# Redesigning a nanobody loop against a nucleoside phosphorylase

Target, pyrimidine/purine nucleoside phosphorylase (possibly one domain of it): MLKHNTYFDGRVQSVGFERNGLKATVGVIEPGEYHFGTGAAERMTVTSGQLKVKQAGGNDWVTYPQGTSFEVAANSGFDVQAVGGPAAYLCEFLG

Starting binder, a nanobody: QVQLQESGGGLVQAGGSLRLSCTVSGRISSKGGMGWFRQAAGKGREFVAAMRWSDGTTYHTDSVKGRFTISKDSAKNTMYLQMNSLKPEDTAVYYCAHRYHFDERLEENYYSNWGQGTQVTVSS

Structure prediction before any mutation:
Amino acid sequence: MLKHNTYFDGRVQSVGFERNGLKATVGVIEPGEYHFGTGAAERMTVTSGQLKVKQAGGNDWVTYPQGTSFEVAANSGFDVQAVGGPAAYLCEFLG
Amino acid sequence: QVQLQESGGGLVQAGGSLRLSCTVSGRISSKGGMGWFRQAAGKGREFVAAMRWSDGTTYHTDSVKGRFTISKDSAKNTMYLQMNSLKPEDTAVYYCAHRYHFDERLEENYYSNWGQGTQVTVSS
Repeated sequence: MLKHNTYFDGRVQSVGFERNGLKATVGVIEPGEYHFGTGAAERMTVTSGQLKVKQAGGNDWVTYPQGTSFEVAANSGFDVQAVGGPAAYLCEFLG
Repeated sequence: QVQLQESGGGLVQAGGSLRLSCTVSGRISSKGGMGWFRQAAGKGREFVAAMRWSDGTTYHTDSVKGRFTISKDSAKNTMYLQMNSLKPEDTAVYYCAHRYHFDERLEENYYSNWGQGTQVTVSS
């Protein structure tokens, strides 16, 4: 049975799975700004819409359109905005 | 750098109370958070409660709301879990855990440091 996750009062939702021994989620983020912390390092790929991202320790917001990816270090975090509409993503935990 | 030690577990009758403590060595960032998880025999580890360290905002799983209260003493670098109205189904090893950047995604994979656990046994 797939695991459905609901966060931020329903504004972020995802489904978790495993592939090749690594955990991943596919999710959708409603418009707004969110902070996500990491345990393991993560690779985020934007599958629909776009995300603006500011890495922990950085000062710049970077826009990631559909089909692009960014990585976040373990034990760190990032701020993310979905602007102008919902955005969808794949999150891979890099162990 | 962050090390955790739980204490306060034991045997208690149903309806009773226990208070667990988690003493933290090392620095807890204001961006971080702490949590309590539990694992019953033969089961996976499940979320119990969590707290954002900066402002003390708390979260509890539905099955413990109204019965368990997470709190902290920042001066002692210690987190607590007050467990009231204990039931046999609360029997488990309880773990405290730490994460460097807190958010309301409370699953165990977001926590980086774990204590060794303390047994809580609730008899009928």

The target is an enzyme that splits nucleosides using phosphate. The binder meets it almost entirely through its longest loop, CDR3. At the start, that loop lies against target strands carrying Y7, H35, F36, G37, N75, S76, G77 and F93, and against F8 in a neighbouring target loop. The site mixes aromatic rings with polar groups and exposed backbone. Residues are numbered sequentially along each chain.

Structures and outcomes alike are computed, not measured: each design is judged on its modelled complex and how well that interface scores. Each is compared with the running best, which changes only when a design outranks it.

## R99→Q with Y110→E

Problem: In the starting binder, R99 only grazes the target's G37, while Y110 lies against the target's F93. Is binding to the target enhanced by the R99→Q, Y110→E variant?

Solution: No, it is predicted to be greatly diminished, and the running best stays. Neither new side chain is placed with confidence. A likely reason is that E110 offers a charge where Y110 offered F93 an aromatic ring, though the pair cannot be separated here.

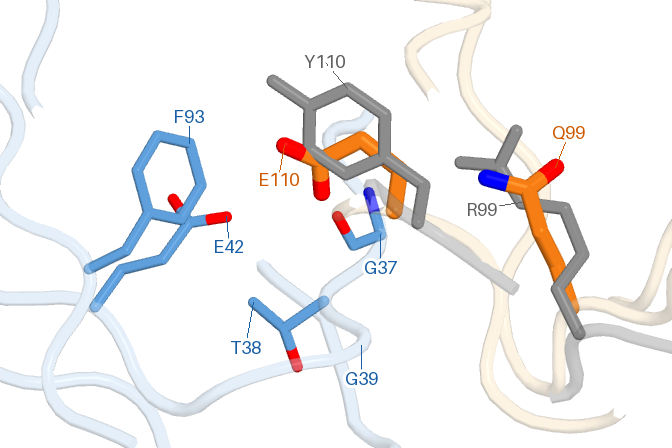
Close-up of Y110→E and R99→Q with target residues G37, T38, G39, E42 and F93; the old side chains are gray, the new ones orange and the target's residues blue. Each close-up shows one of several predicted models, with close polar atoms joined by dashes; a bond that most other predictions lack is treated as absent in the text.

## E104→F with S112→V

Problem: Binder E104 hydrogen-bonds to the backbone of the target's F8 and rests against that residue. Binder S112 hydrogen-bonds to the target's N75. Could you give me your best estimate of whether E104→F plus S112→V strengthens, weakens or preserves binding to the target?

Solution: Weakens, by this computed estimate, and by a wide margin; the running best stays. The model settles on no reliable position for either residue. Both replacements are hydrophobic and cannot make the old side-chain hydrogen bonds, which may explain the loss, but the two effects remain entangled.

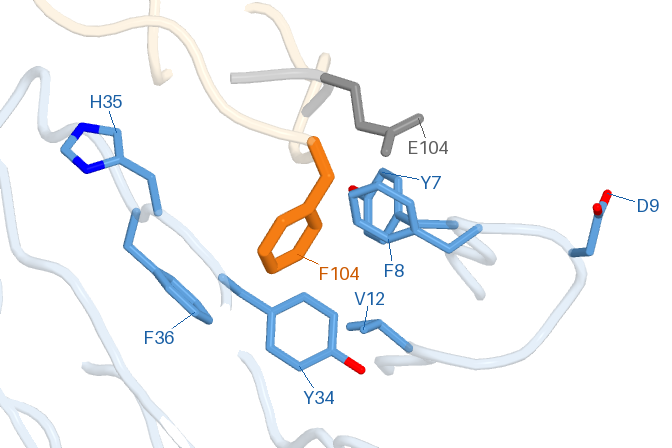
Close-up of E104→F with target residues Y7, F8, D9, V12, Y34, H35 and F36.

## Y110→N

Problem: Here Y110, the binder residue resting on the target's F93, changes alone. Can Y110→N be regarded as beneficial for engagement of the target?

Solution: No, it is predicted to be strongly detrimental, and the running best stays. N110 makes only glancing contact with the target's G37, T38, G39, E42 and F93. Elsewhere, binder R99 gains a hydrogen bond to the backbone of G37, R105 a salt bridge with E42, and N109 a backbone-to-backbone hydrogen bond with A40, while H101 loses its hydrogen bond to H35. The gains evidently do not compensate, perhaps because asparagine has no ring to set against F93.

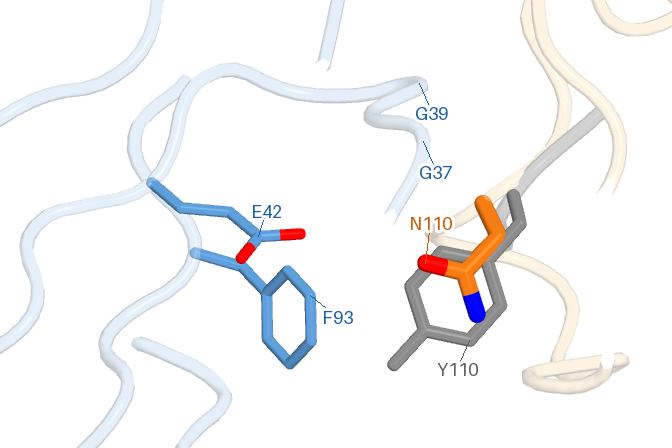
Close-up of Y110→N with target residues G37, G39, E42 and F93.

## Y100→D

Problem: Y100 sits near the start of the binder's CDR3, with its side chain against the target's N75. Does Y100→D reduce the binder's affinity for the target?

Solution: Yes, predicted affinity seems to decrease greatly, and the running best stays. D100 has no dependable modelled placement. Aspartate is smaller and charged, so it probably cannot replace the broad surface tyrosine lays on N75.

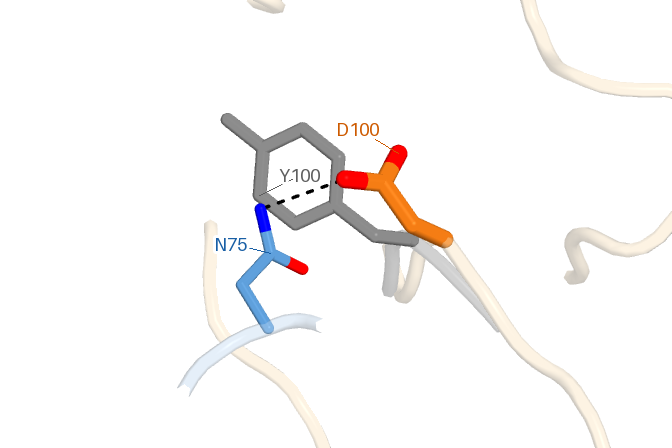
Close-up of Y100→D with target residue N75.

## Y100→E with R105→F

Problem: Y100 again faces the target's N75. Binder R105 rests on the target's Y7 and F36 and hydrogen-bonds to the backbone of G37. Is the Y100→E, R105→F variant a poorer binder of the target than the running best?

Solution: Yes, a much poorer binder, according to the prediction; the running best stays. The model is unsure of both new residues. Glutamate lacks tyrosine's ring and phenylalanine lacks arginine's charge, so either change could be responsible.

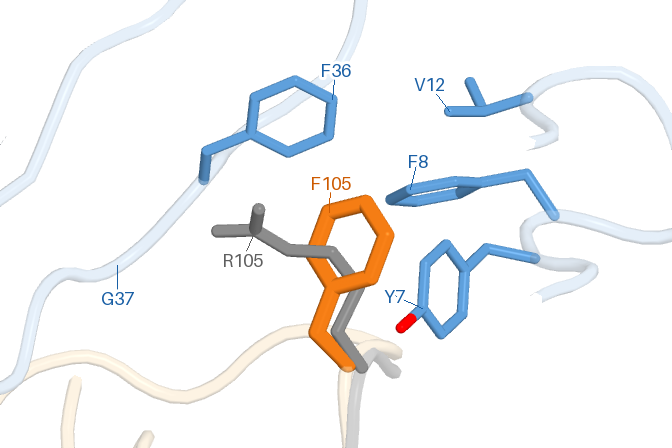
Close-up of R105→F, the variant laid onto the earlier design's pose, with target residues Y7, F8, V12, F36 and G37.

## S54→R with E107→D

Problem: S54, in the binder's CDR2, has no steady target contact. E107, in CDR3, hydrogen-bonds to the target's Y7 and rests against it. Is binding to the target enhanced by the S54→R, E107→D variant?

Solution: Yes, it is predicted to be enhanced, and both changes carry forward in the new running best. R54 still has no steady target contact. D107 keeps the hydrogen bond to Y7 but not the packing. Binder R105 now also rests on the target's F8, and N109 hydrogen-bonds to K23 and lies on F93, while H101 loses its bond to H35. The extra contacts may account for the gain, though neither change is isolated.

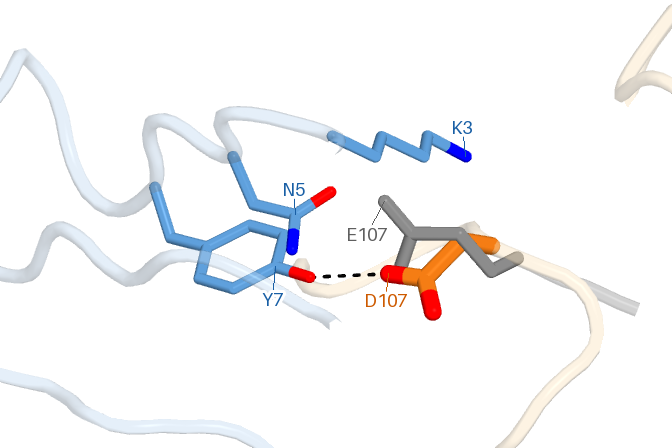
Close-up of E107→D with target residues K3, N5 and Y7.

## Y100→N

Problem: Y100 still rests on the target's N75 in the running best. Could you give me your best estimate of whether Y100→N strengthens, weakens or preserves binding to the target?

Solution: Weakens, by this modelled estimate, and heavily; the running best stays. N100 is not positioned with any certainty. Asparagine is polar but uncharged, which suggests that the missing aromatic bulk matters here, not charge alone.

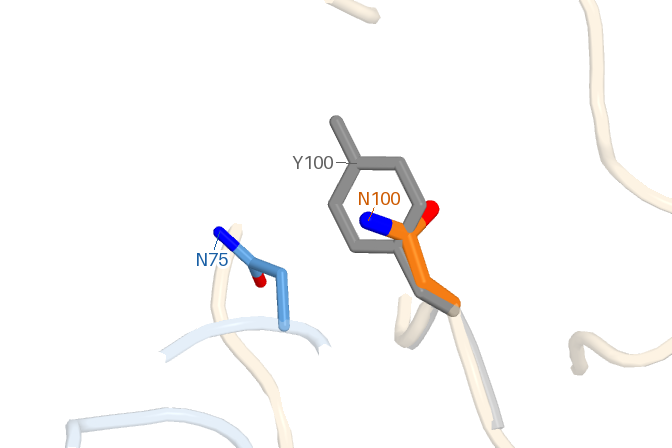
Close-up of Y100→N with target residue N75.

## R105→N with D107→L

Problem: Binder R105 now rests on the target's Y7, F8 and F36 and hydrogen-bonds to the backbone of G37. Binder D107 hydrogen-bonds to Y7. Can R105→N plus D107→L be regarded as beneficial for engagement of the target?

Solution: No, the prediction marks it as severely detrimental, and the running best stays. Neither replacement finds a trustworthy position. Asparagine is shorter than arginine and uncharged, and leucine cannot hydrogen-bond through its side chain, so both changes plausibly contribute.

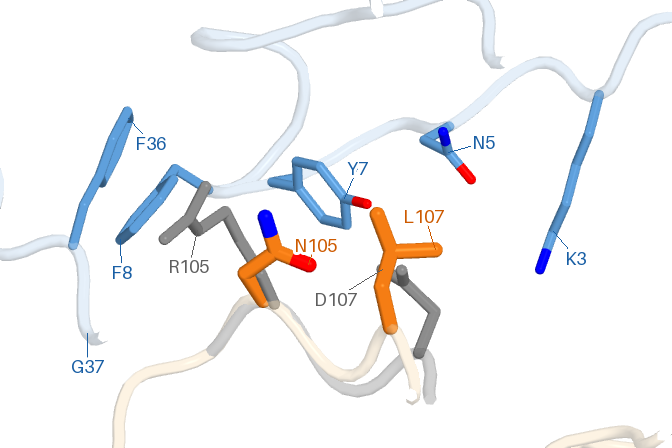
Close-up of R105→N and D107→L, the variant laid onto the earlier design's pose, with target residues K3, N5, Y7, F8, F36 and G37.

## R105→F with S112→I

Problem: R105 has the same contacts with the target's Y7, F8, F36 and G37, and binder S112 hydrogen-bonds to the target's N75. Does R105→F plus S112→I reduce the binder's affinity for the target?

Solution: Yes, predicted affinity seems to fall sharply, and the running best stays. The model commits to no placement for F105 or I112. Each trades a hydrogen-bonding side chain for a hydrophobic one, a likely handicap, but the blame cannot be divided.

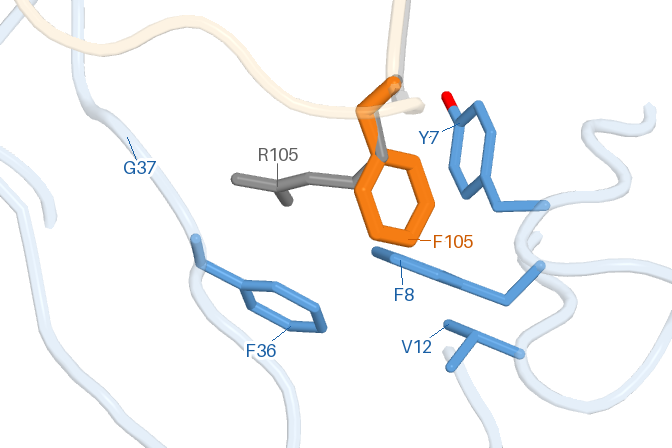
Close-up of R105→F, the variant laid onto the earlier design's pose, with target residues Y7, F8, V12, F36 and G37.

## N109→I

Problem: Binder N109 hydrogen-bonds to the target's K23 and lies on F93. Is the N109→I variant a poorer binder of the target than the running best?

Solution: No, it is predicted to be a better binder, and I109 carries forward in the new running best. I109 gives up the hydrogen bond but rests on both K23 and F93. Binder D107 also gains a salt bridge with the target's K3 and packing against Y7. Isoleucine's greater hydrophobic surface probably suits F93.

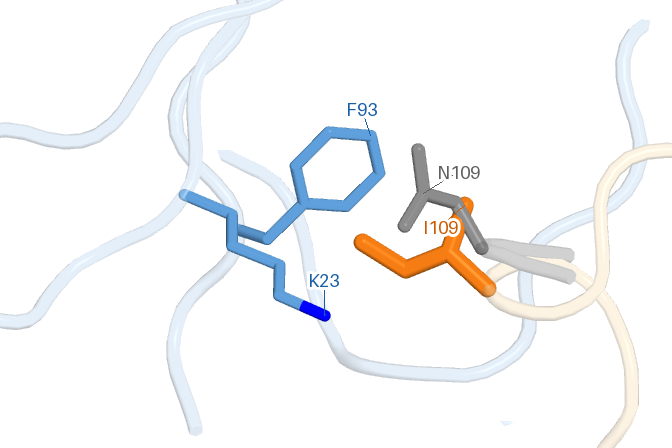
Close-up of N109→I with target residues K23 and F93.

## R105→L

Problem: R105, still touching the target's Y7, F8 and F36 and bonded to the backbone of G37, now changes alone. Is binding to the target enhanced by the R105→L variant?

Solution: No, it is predicted to be much diminished, and the running best stays. L105 has no confident modelled position. Leucine can offer hydrophobic contact but neither charge nor a side-chain hydrogen bond, which probably explains the loss.

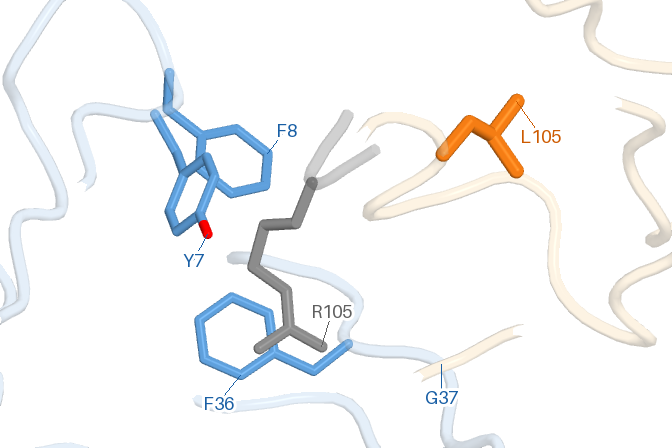
Close-up of R105→L, the variant laid onto the earlier design's pose, with target residues Y7, F8, F36 and G37.

## F102→W with E104→R

Problem: Binder F102 only brushes the target's H35, while E104 rests on F8. Could you give me your best estimate of whether F102→W plus E104→R strengthens, weakens or preserves binding to the target?

Solution: Weakens, by this predicted estimate, and by a large margin; the running best stays. W102 still only skims H35, and R104 has slight contact with Y7. Binder R105 no longer rests on F8, nor D107 on Y7. Reversing the charge at 104 may disturb these neighbours, but the pairing leaves that uncertain.

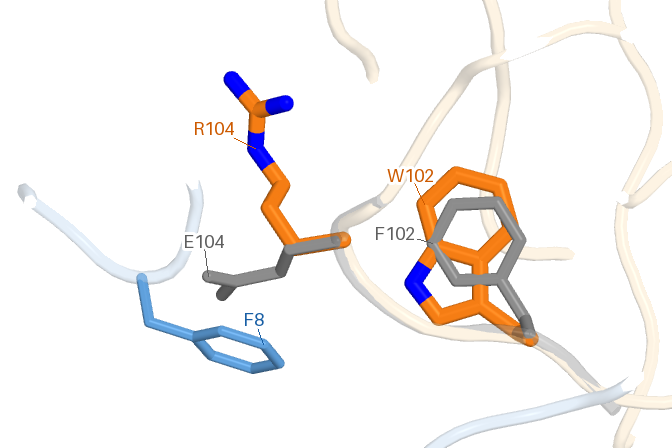
Close-up of E104→R and F102→W with target residue F8.

## D103→P

Problem: Binder D103 rests on the target's H35 and F36 and hydrogen-bonds to the backbone of G37. Can D103→P be regarded as beneficial for engagement of the target?

Solution: No, it is predicted to be highly detrimental, and the running best stays. P103 cannot be placed reliably. Proline's side chain cannot form the hydrogen bond aspartate makes to G37, a probable cause.

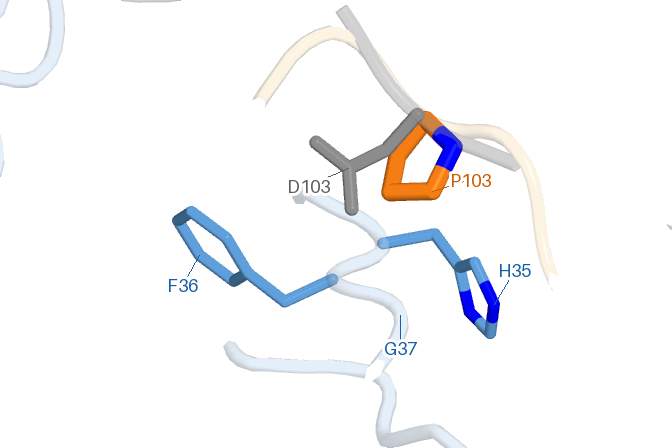
Close-up of D103→P with target residues H35, F36 and G37.

## H101→D with L106→F

Problem: Binder H101 rests on the target's S76, and L106 has no steady target contact. Does H101→D plus L106→F reduce the binder's affinity for the target?

Solution: No, predicted affinity seems to increase, and both changes carry forward in the new running best. D101 hydrogen-bonds to the target's H35 and rests on H35, G37 and S76. F106 still lacks a steady contact. Binder R99 gains a hydrogen bond to the backbone of G37, while E104 no longer rests on F8. The small, acidic D101 seems to suit this polar patch, though L106→F may also contribute.

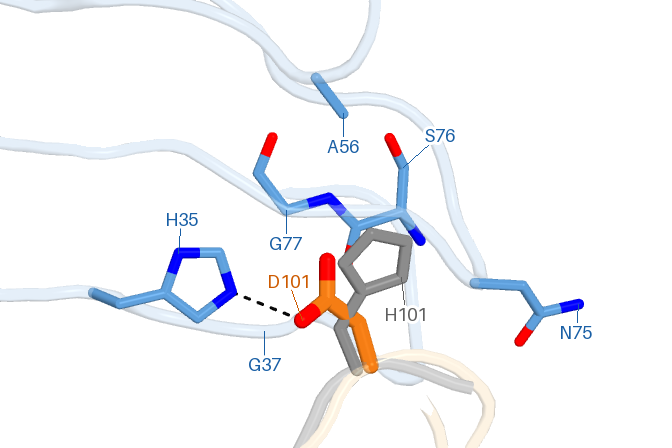
Close-up of H101→D with target residues H35, G37, A56, N75, S76 and G77.

## D103→S with I109→N

Problem: Binder D103 hydrogen-bonds to the backbone of the target's G37, and I109 rests on K23 and F93. Is the D103→S, I109→N variant a poorer binder of the target than the running best?

Solution: Yes, it is predicted to be a poorer binder, and the running best stays. S103 keeps the bond to G37 and rests on H35 and F36; N109 hydrogen-bonds to K23 and lies on F93. Binder E104 gains packing on F8, R105 a salt bridge with E42, and Y110 packing on Y7. However, R105 leaves F8, and D107 loses its hydrogen bond and packing with Y7. Those losses may outweigh the gains, but neither change can be singled out.

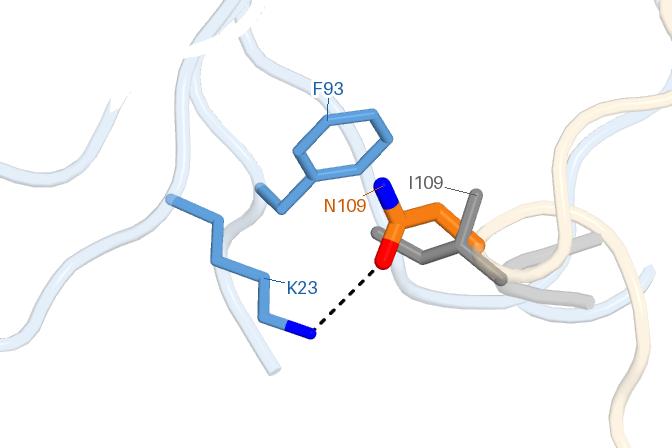
Close-up of I109→N with target residues K23 and F93.

## K31→F with R105→F

Problem: K31, in the binder's CDR1, barely reaches the target's A56. R105 rests on the target's Y7, F8 and F36 and hydrogen-bonds to the backbone of G37. Is binding to the target enhanced by the K31→F, R105→F variant?

Solution: No, it is predicted to be far weaker, and the running best stays. Neither phenylalanine is modelled with confidence. Losing arginine's charge and hydrogen bond at 105 is the likelier cause, since K31 contributes so little contact, but the pair is not separated.

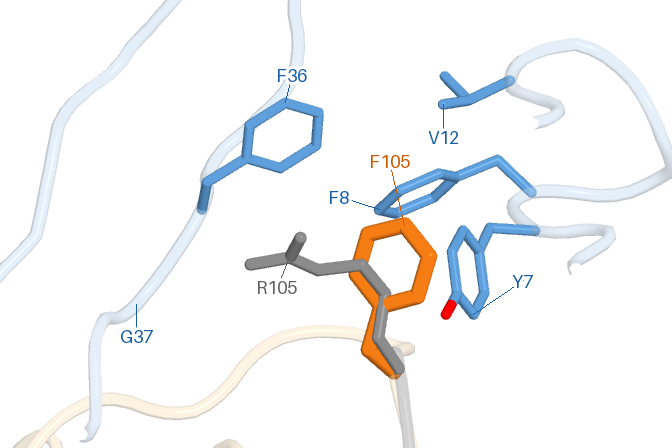
Close-up of R105→F, the variant laid onto the earlier design's pose, with target residues Y7, F8, V12, F36 and G37.

## The overall best

The overall best is the H101→D, L106→F design, which also carries S54→R, E107→D and N109→I. It is predicted to be far better than the starting binder.

Final binder: QVQLQESGGGLVQAGGSLRLSCTVSGRISSKGGMGWFRQAAGKGREFVAAMRWRDGTTYHTDSVKGRFTISKDSAKNTMYLQMNSLKPEDTAVYYCAHRYDFDERFDEIYYSNWGQGTQVTVSS

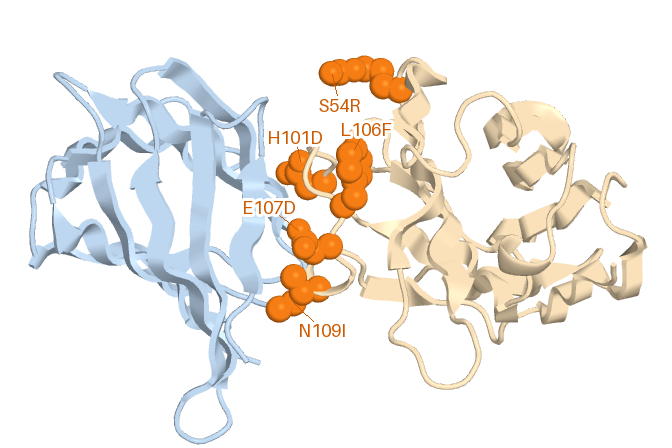
The whole final complex, with the target pale blue, the binder pale orange and the side chains that differ from the start as orange spheres.

## What this target wants from a binder

The predictions favor a CDR3 that combines aromatic, charged and hydrophobic side chains, each at its own place. Binder position 100 wants tyrosine against the target's N75: aspartate and asparagine each fare far worse alone. Position 110 wants tyrosine against F93, where asparagine alone is a large setback.

Position 105 wants arginine, which spans Y7, F8 and F36 and bonds to the backbone of G37. Leucine alone fails badly in the predictions, and phenylalanine and asparagine do so in combinations. Position 103 favors a side chain that can hydrogen-bond to the backbone of G37; proline is strongly disfavored, while serine keeps the bond but is tested only alongside another change.

Position 109 favors isoleucine over asparagine, resting on K23 and F93. Aspartate at 107, facing K3 and Y7, and at 101, facing H35, G37 and S76, both belong to improved designs, but each arrived with a partner, so its own share is unsettled. Serine at 112, bonded to N75, is best kept for now, since its hydrophobic replacements appear only in weaker pairs. The same caution covers E104, although its contact with F8 is absent from the final design.

What to avoid, then, is trading the tyrosines for small polar or acidic residues, or R105 for an uncharged one. Extra contacts elsewhere do not reliably make up for such losses.